Tuning a nanobody against an acyl-CoA thioesterase

The target is an acyl-CoA thioesterase from Alphaproteobacteria: MPADTNPAGDIFGGWLMSQMDLAAGNLAGRVSQGRGATVAVEAMQFLRPVKVGDEVTLYATLKSVGRTSMRIHVDVWARSRFAKEGAKVTDADFVFVALDEDGNSRAIFPGS

The starting nanobody, numbered sequentially rather than by an antibody scheme: EVQLVESGGGLVQAGGSLRLSCVASGITSNLFYMAWYRQPPGNERDWVATIIDDLIFYADSVKGRFTVSRDNAKNTLYLQMNSLEPEDTATYYCWDGERNIWGQGTLVTVSS

Co-folded model of the target and the binder:
Amino acid sequence: MPADTNPAGDIFGGWLMSQMDLAAGNLAGRVSQGRGATVAVEAMQFLRPVKVGDEVTLYATLKSVGRTSMRIHVDVWARSRFAKEGAKVTDADFVFVALDEDGNSRAIFPGS
Amino acid sequence: EVQLVESGGGLVQAGGSLRLSCVASGITSNLFYMAWYRQPPGNERDWVATIIDDLIFYADSVKGRFTVSRDNAKNTLYLQMNSLEPEDTATYYCWDGERNIWGQGTLVTVSS
């Protein structure tokens, strides 16, 4: 926990990005029924800091599926324990490619 | 335990329409990732269409003629088949992608 914060008590953006990648990767695995790799992260902009003790919620949404690739949008909201409502922290698109057991890209839908 | 039961198959003339249903029993959550496959007589099982969350994907051979829909309240997946051609003759199977469960299939025969 201390290694994940700066001196002002803010959560490091790298940690949050790793959580977003994990959430997107979990959805990508469900969609592709197998291994995948993150090949791009697009349009990420941190709008607000996250403080230690905030309740953080991540939402992963499937935006599109190509022959071998998936685009997943992740929204991040944080709510202070003293606030009535959460506020958006960041969002980004994560692009995953489905892989076969040899590490080559593969079609997501069988016979496609 | 989840079980899938397809219905609505039968004999139809070319140019006709059929609506297939797939009822899932034993479901404790929404039907997130579902698909239709078909197996023509003497051939391999071919992908027809997939619904993931609110996104729907179709094989090129059925695009524009077939429509997938889902009723989560009834745990039912539908396949509306219009402008049927003799090449659409097959046993149609429902598949749950999250649980890797297949239905027993329903036969569709399209006569000239």

All structures and effects on binding here are computed predictions, and none has been tested in the lab.

The first mutant carries F57Y in the binder's CDR2 and ranks higher than the starting design. The phenylalanine rests against target V65 and F109. Tyrosine keeps both contacts and adds a hydrogen bond to the V65 backbone, a plausible source of the gain. The interface also shifts elsewhere: binder Y37 and W95 pick up target P110, while binder Y33 trades target R30 and V31 for F109. This mutant becomes the incumbent, the design on which the next substitution is made and against which it is judged.

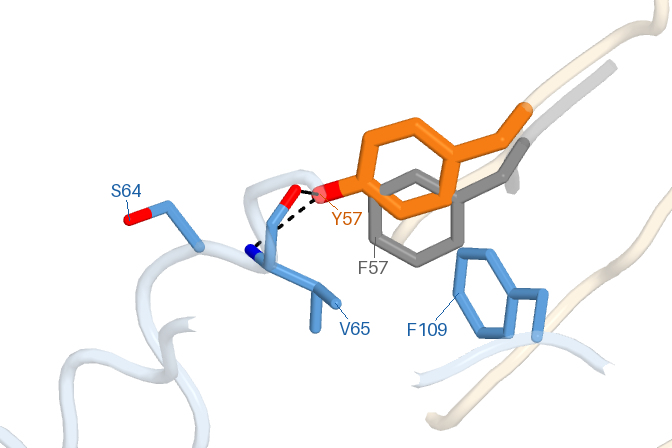
F57Y beside target S64, V65 and F109, with the old side chain in gray, the new one in orange and target residues in blue. In every panel, a dashed line is a polar contact in that particular model; the discussion ignores those that don't recur across predictions.

Y57G, at the same position, ranks far lower. Glycine has no side chain to cover target V65 and F109 or to reach the V65 backbone, and the nanobody can no longer be placed on the target with confidence. The lost contacts are the likely cause, perhaps along with a more flexible binder backbone.

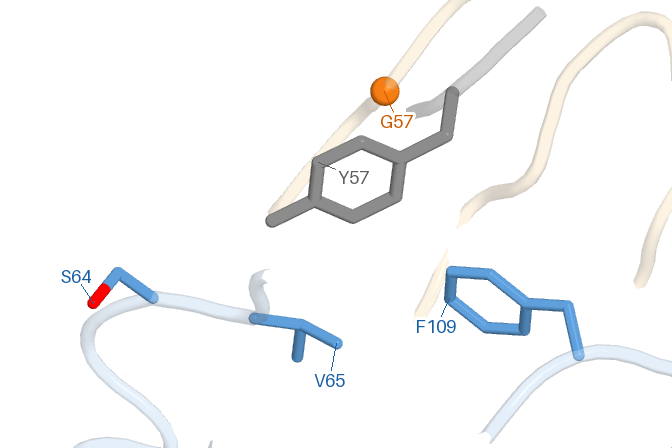
Y57G, shown with target S64, V65 and F109.

With F32V in CDR1, the nanobody is expected to be a much weaker binder. The incumbent's F32 lies against L27 and R30 on a target helix, whereas the mutant has no reliable bound arrangement. Valine is also hydrophobic, but it is probably too short to span those two residues.

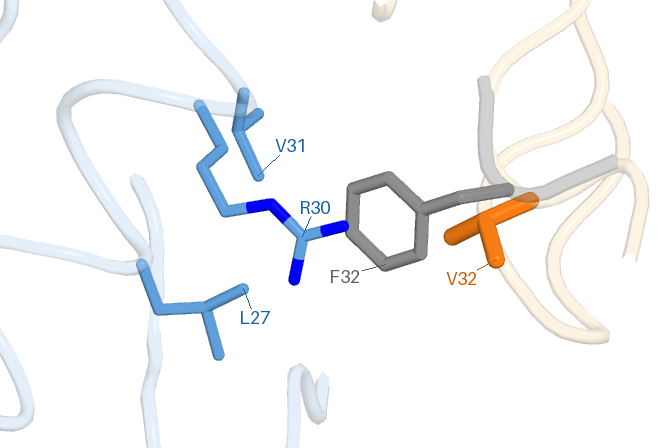
F32V laid onto the earlier design's pose, near target L27, R30 and V31.

Tryptophan at that site, F32W, ranks higher. It touches the same target residues as phenylalanine, L27 and R30, and its broader ring may cover more of the leucine and of the arginine's long side chain. Next door, binder Y33 leaves target F109 and regains its contact and backbone hydrogen bond with V31. Binder W47 meets target F109, and the contacts with target P110 disappear. F32W joins F57Y in the incumbent.

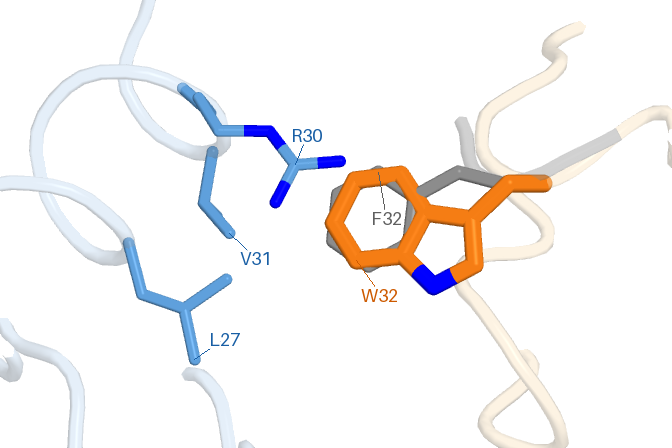
F32W with target L27, R30 and V31.

The neighboring CDR1 substitution Y33R ranks far lower. Binder Y33 both leans on target V31 and hydrogen bonds to its backbone. Arginine keeps that bond and adds one to the backbone of target I108, but loses the close fit against V31. Elsewhere, binder W95 moves from target Q33 to P110, binder Y37 bonds to the P110 backbone, and binder W32 reaches target V31. The new contacts apparently cannot make up for replacing a flat ring with a flexible, charged chain beside a hydrophobic residue.

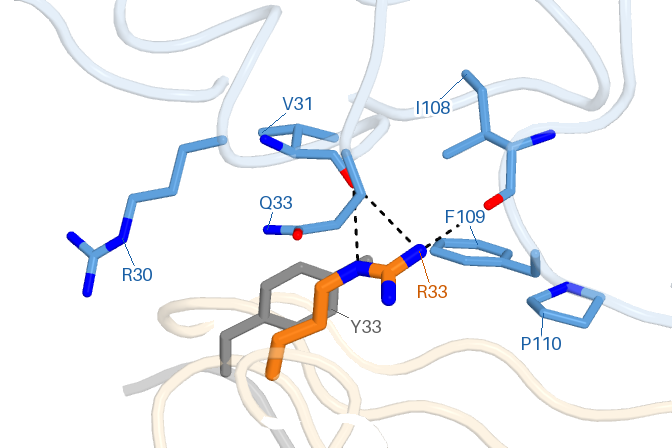
Y33R among target R30, V31, Q33, I108, F109 and P110.

L55I, in CDR2, is expected to make a much weaker binder. Leucine sits snugly against L62 on a target strand, while isoleucine only grazes L62 and its neighbor K63. The two side chains are the same size and similarly hydrophobic, so shape is the likely issue. Isoleucine branches closer to the backbone and puts less bulk at the tip, where leucine meets the target.

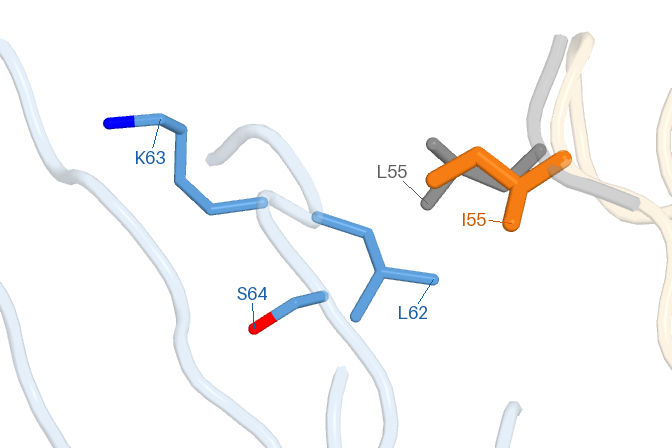
L55I next to target L62, K63 and S64.

Back in CDR1, Y33F ranks lower than the incumbent. The ring stays against target V31 and also reaches F109, but removing the hydroxyl removes the hydrogen bond to the V31 backbone. Taken with the arginine mutant, this suggests that the position benefits from both the ring and the bond, which tyrosine supplies together.

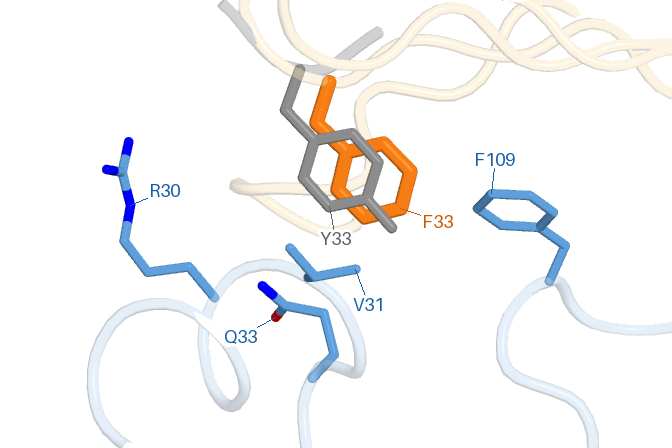
Y33F, drawn with target R30, V31, Q33 and F109.

The CDR2 mutant I52K ranks far lower. Binder I52 bridges target L62 and F109, both hydrophobic, and with lysine there the prediction settles on no trustworthy complex. A likely reason is that burying a charged amine between those residues would strip it of water without offering an opposite charge in return.

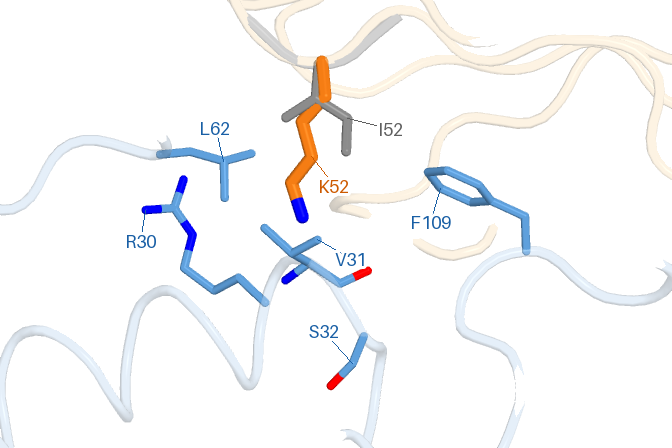
I52K laid onto the earlier design's pose, with target R30, V31, S32, L62 and F109.

A much weaker binder is also expected from L55R. The leucine's hydrophobic contact with target L62 gives way to a complex too uncertain to interpret. Arginine's length and charge probably suit this spot poorly, and since isoleucine also falls short, the preference seems to involve leucine's shape as well as its chemistry.

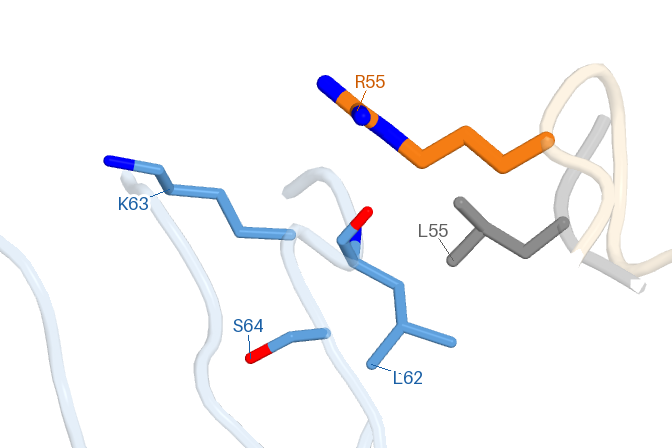
L55R alongside target L62, K63 and S64.

Y57F restores the starting residue and ranks about level with the incumbent. The ring still covers target V65 and F109, and only the hydrogen bond to the V65 backbone is lost. This tempers the reading of the first mutant: with binder W32 present, the bond appears to add little, and the earlier gain may have owed something to the accompanying shifts. The incumbent keeps Y57.

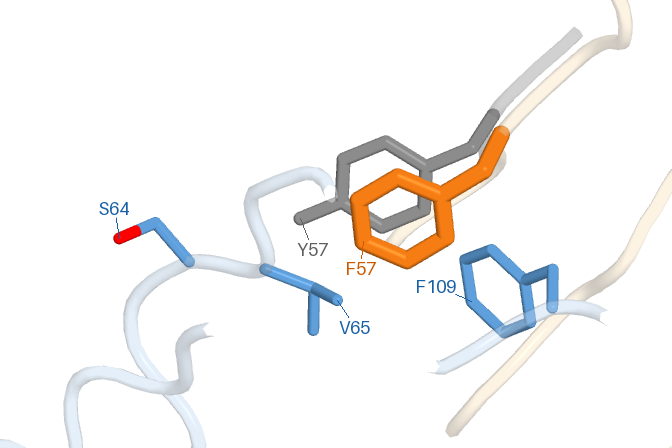
Y57F near target S64, V65 and F109.

Glutamate at the same site, Y57E, ranks lower. It only brushes target V65, and it keeps neither tyrosine's backbone hydrogen bond nor its contact with target F109. A carboxylate cannot donate a hydrogen bond as a hydroxyl can, and its charge is probably a poor match for these nonpolar side chains.

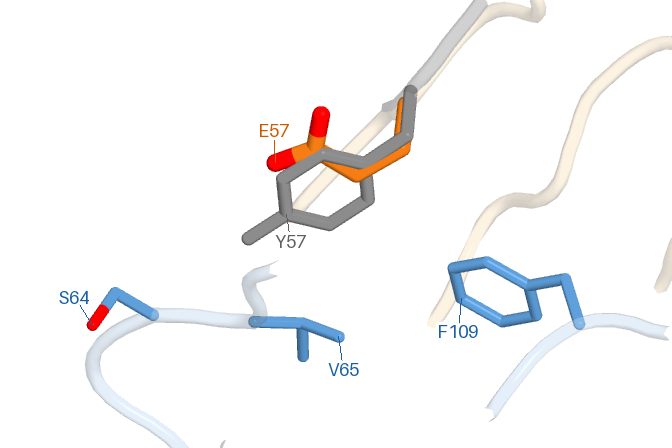
Y57E, with target S64, V65 and F109 in view.

In CDR3, N100K is expected to give a stronger binder. Asparagine and lysine both make only glancing contact with target Q33, so the contacts do not explain the improvement. The substitution is carried forward, and the incumbent now holds F32W, F57Y and N100K.

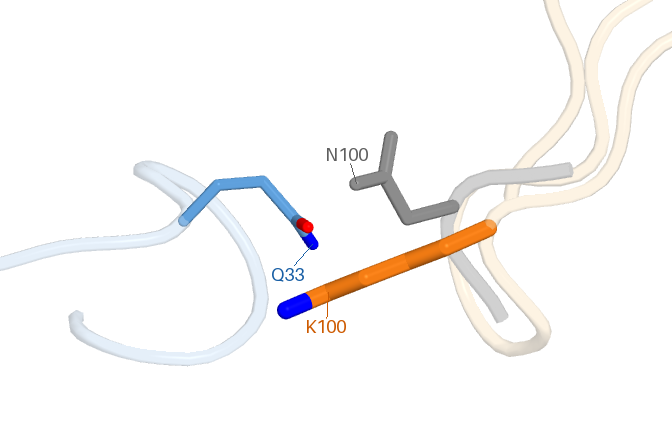
N100K and target Q33.

T50V, in CDR2, ranks far lower than this new incumbent. Valine has nearly the shape of threonine, with a methyl in place of the hydroxyl, and both touch target F109. The visible loss is at a distance, where binder W32 comes away from target L27. The hydroxyl may help hold the binding surface in position, though the local contacts do not show how.

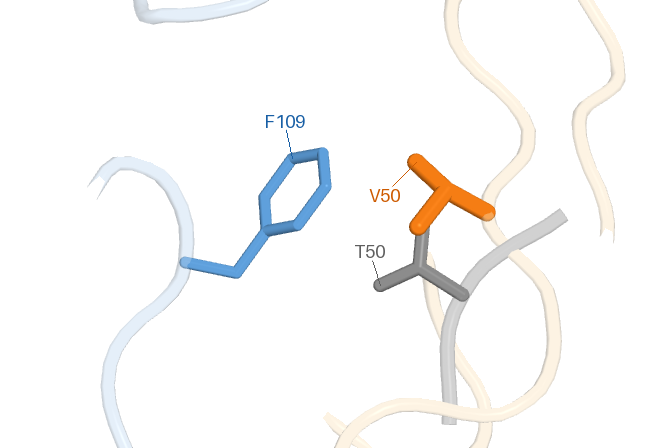
T50V beside target F109.

The I52Y mutant is expected to be a much weaker binder. Where isoleucine fits against target L62 and F109, tyrosine yields no dependable placement of the nanobody. Unlike lysine it is uncharged, which suggests that a long, rigid side chain with a polar tip is trouble enough in this space.

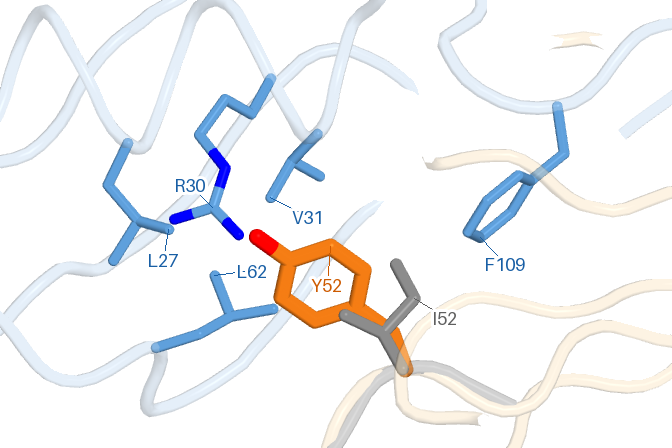
I52Y laid onto the earlier design's pose, among target L27, R30, V31, L62 and F109.

Y33R comes up again, now with binder K100 in place, and again ranks far lower. Arginine preserves the hydrogen bond to the target V31 backbone, but lies against target Q33 instead of V31. Binder I52 and E98 gain contacts with target V31 and R30, respectively, while binder W95 loses Q33. Both arginine mutants thus give up the ring on V31 and the W95 contact with Q33, and either loss could contribute.

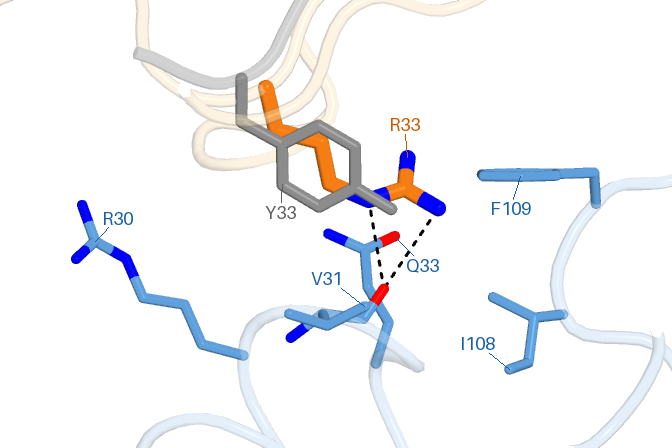
Y33R with target R30, V31, Q33, I108 and F109.

Tryptophan in place of the CDR2 isoleucine, I52W, ranks far lower. No convincing complex emerges to replace the one in which I52 touches target L62 and F109. Tryptophan is largely nonpolar, so hydrophobicity alone does not seem sufficient. Lysine, tyrosine and tryptophan all reach farther than isoleucine, and limited room is the simplest explanation that covers them all.

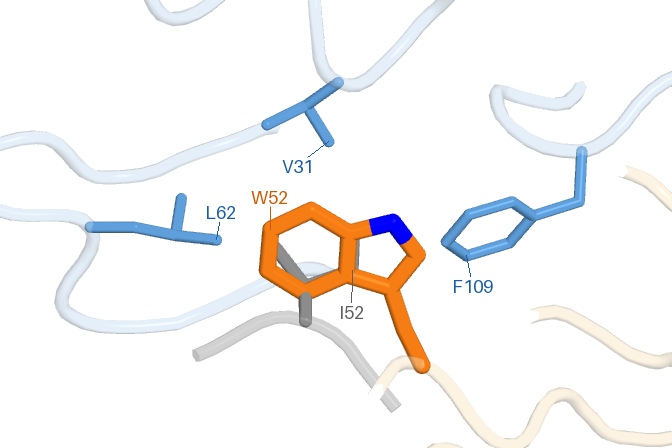
I52W near target V31, L62 and F109.

E98D, in CDR3, ranks higher. Both acids form a salt bridge with target R30, but aspartate is one methylene shorter. It may make the same charge pair with less flexibility to give up, or draw the binder closer to the helix, which would fit the added contact between binder I52 and target V31. D98 becomes part of the incumbent.

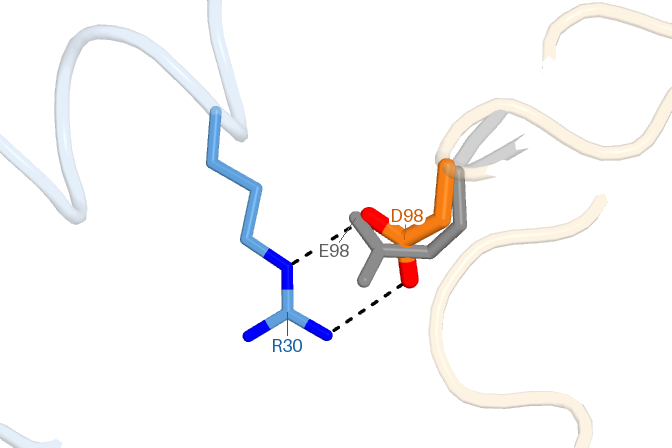
E98D and target R30.

With Y57N, predicted binding is essentially unchanged. Asparagine loses tyrosine's close fit against target V65 but keeps the hydrogen bond to its backbone and the contact with target F109, while binder L55 gains target S64. Phenylalanine manages without the bond and asparagine without the ring, so either feature may be enough provided F109 stays in contact. Glycine and glutamate offer neither. The incumbent retains tyrosine.

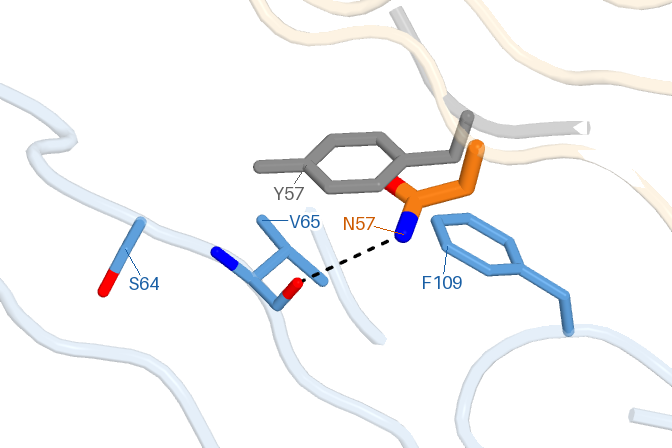
Y57N, shown beside target S64, V65 and F109.

The CDR3 mutant W95T is expected to be a weaker binder. Tryptophan rests on target Q33, whereas the smaller threonine makes no lasting contact with the target. The losses spread: binder Y33 no longer touches Q33, the backbone of binder G97 loses its hydrogen bond to Q33, and binder D98 loses its salt bridge with target R30. The large ring probably helps to position the CDR3 loop as well as making its own contact, and it stays in the design.

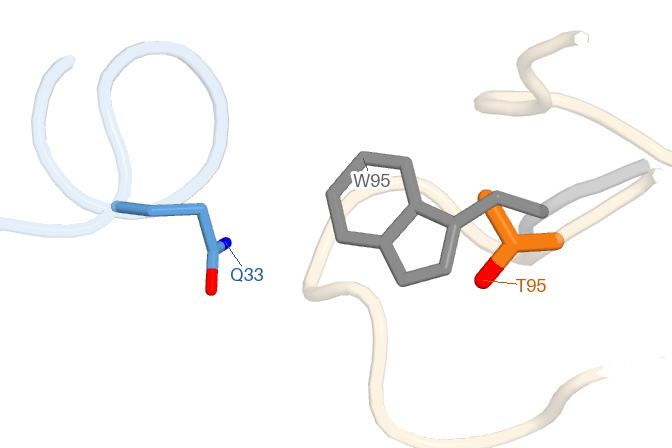
W95T next to target Q33.

The best design overall combines F32W, F57Y, E98D and N100K. It ranks far higher than the starting nanobody, and its interface is predicted with moderate confidence.

Its sequence: EVQLVESGGGLVQAGGSLRLSCVASGITSNLWYMAWYRQPPGNERDWVATIIDDLIYYADSVKGRFTVSRDNAKNTLYLQMNSLEPEDTATYYCWDGDRKIWGQGTLVTVSS

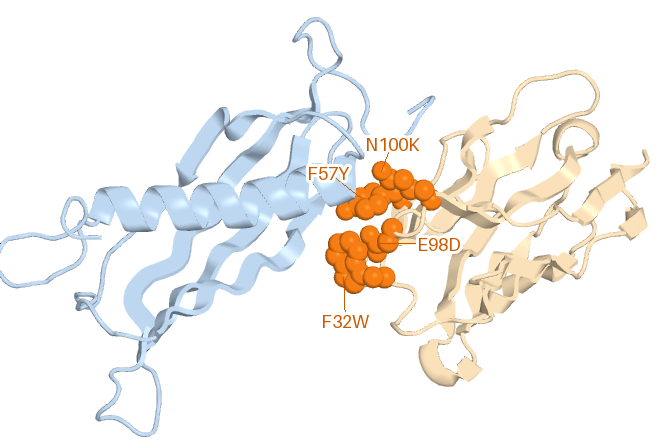
The whole final complex, with the target in pale blue, the binder in pale orange and the side chains that differ from the start as orange spheres.

The predictions favor a binder that meets the target's helix with aromatic side chains. At binder position 32, tryptophan does best against target L27, R30 and V31, followed by phenylalanine, with valine far behind. At binder position 33, tyrosine provides both a ring to lie on V31 and a hydroxyl to bond with its backbone. In CDR3, they favor tryptophan at 95 against target Q33, where the backbone of binder G97 also bonds, and aspartate over glutamate at 98 to pair with target R30. Lysine is preferred to asparagine at binder position 100, for no evident structural reason.

On the hydrophobic surface formed by target L62, V65 and F109, the predictions favor a close match in shape. That means keeping binder T50, I52 and L55, with framework W47 also touching F109. Binder position 57 is more forgiving, accepting an aromatic ring, a neutral hydrogen bond donor for the V65 backbone, or both. The changes to avoid in the binder are positive charges at 33, 52 and 55, glutamate or glycine at 57, bulky rings at 52, and small side chains at 32 and 95. Even conservative swaps call for care, since T50V and L55I both carry a large predicted cost.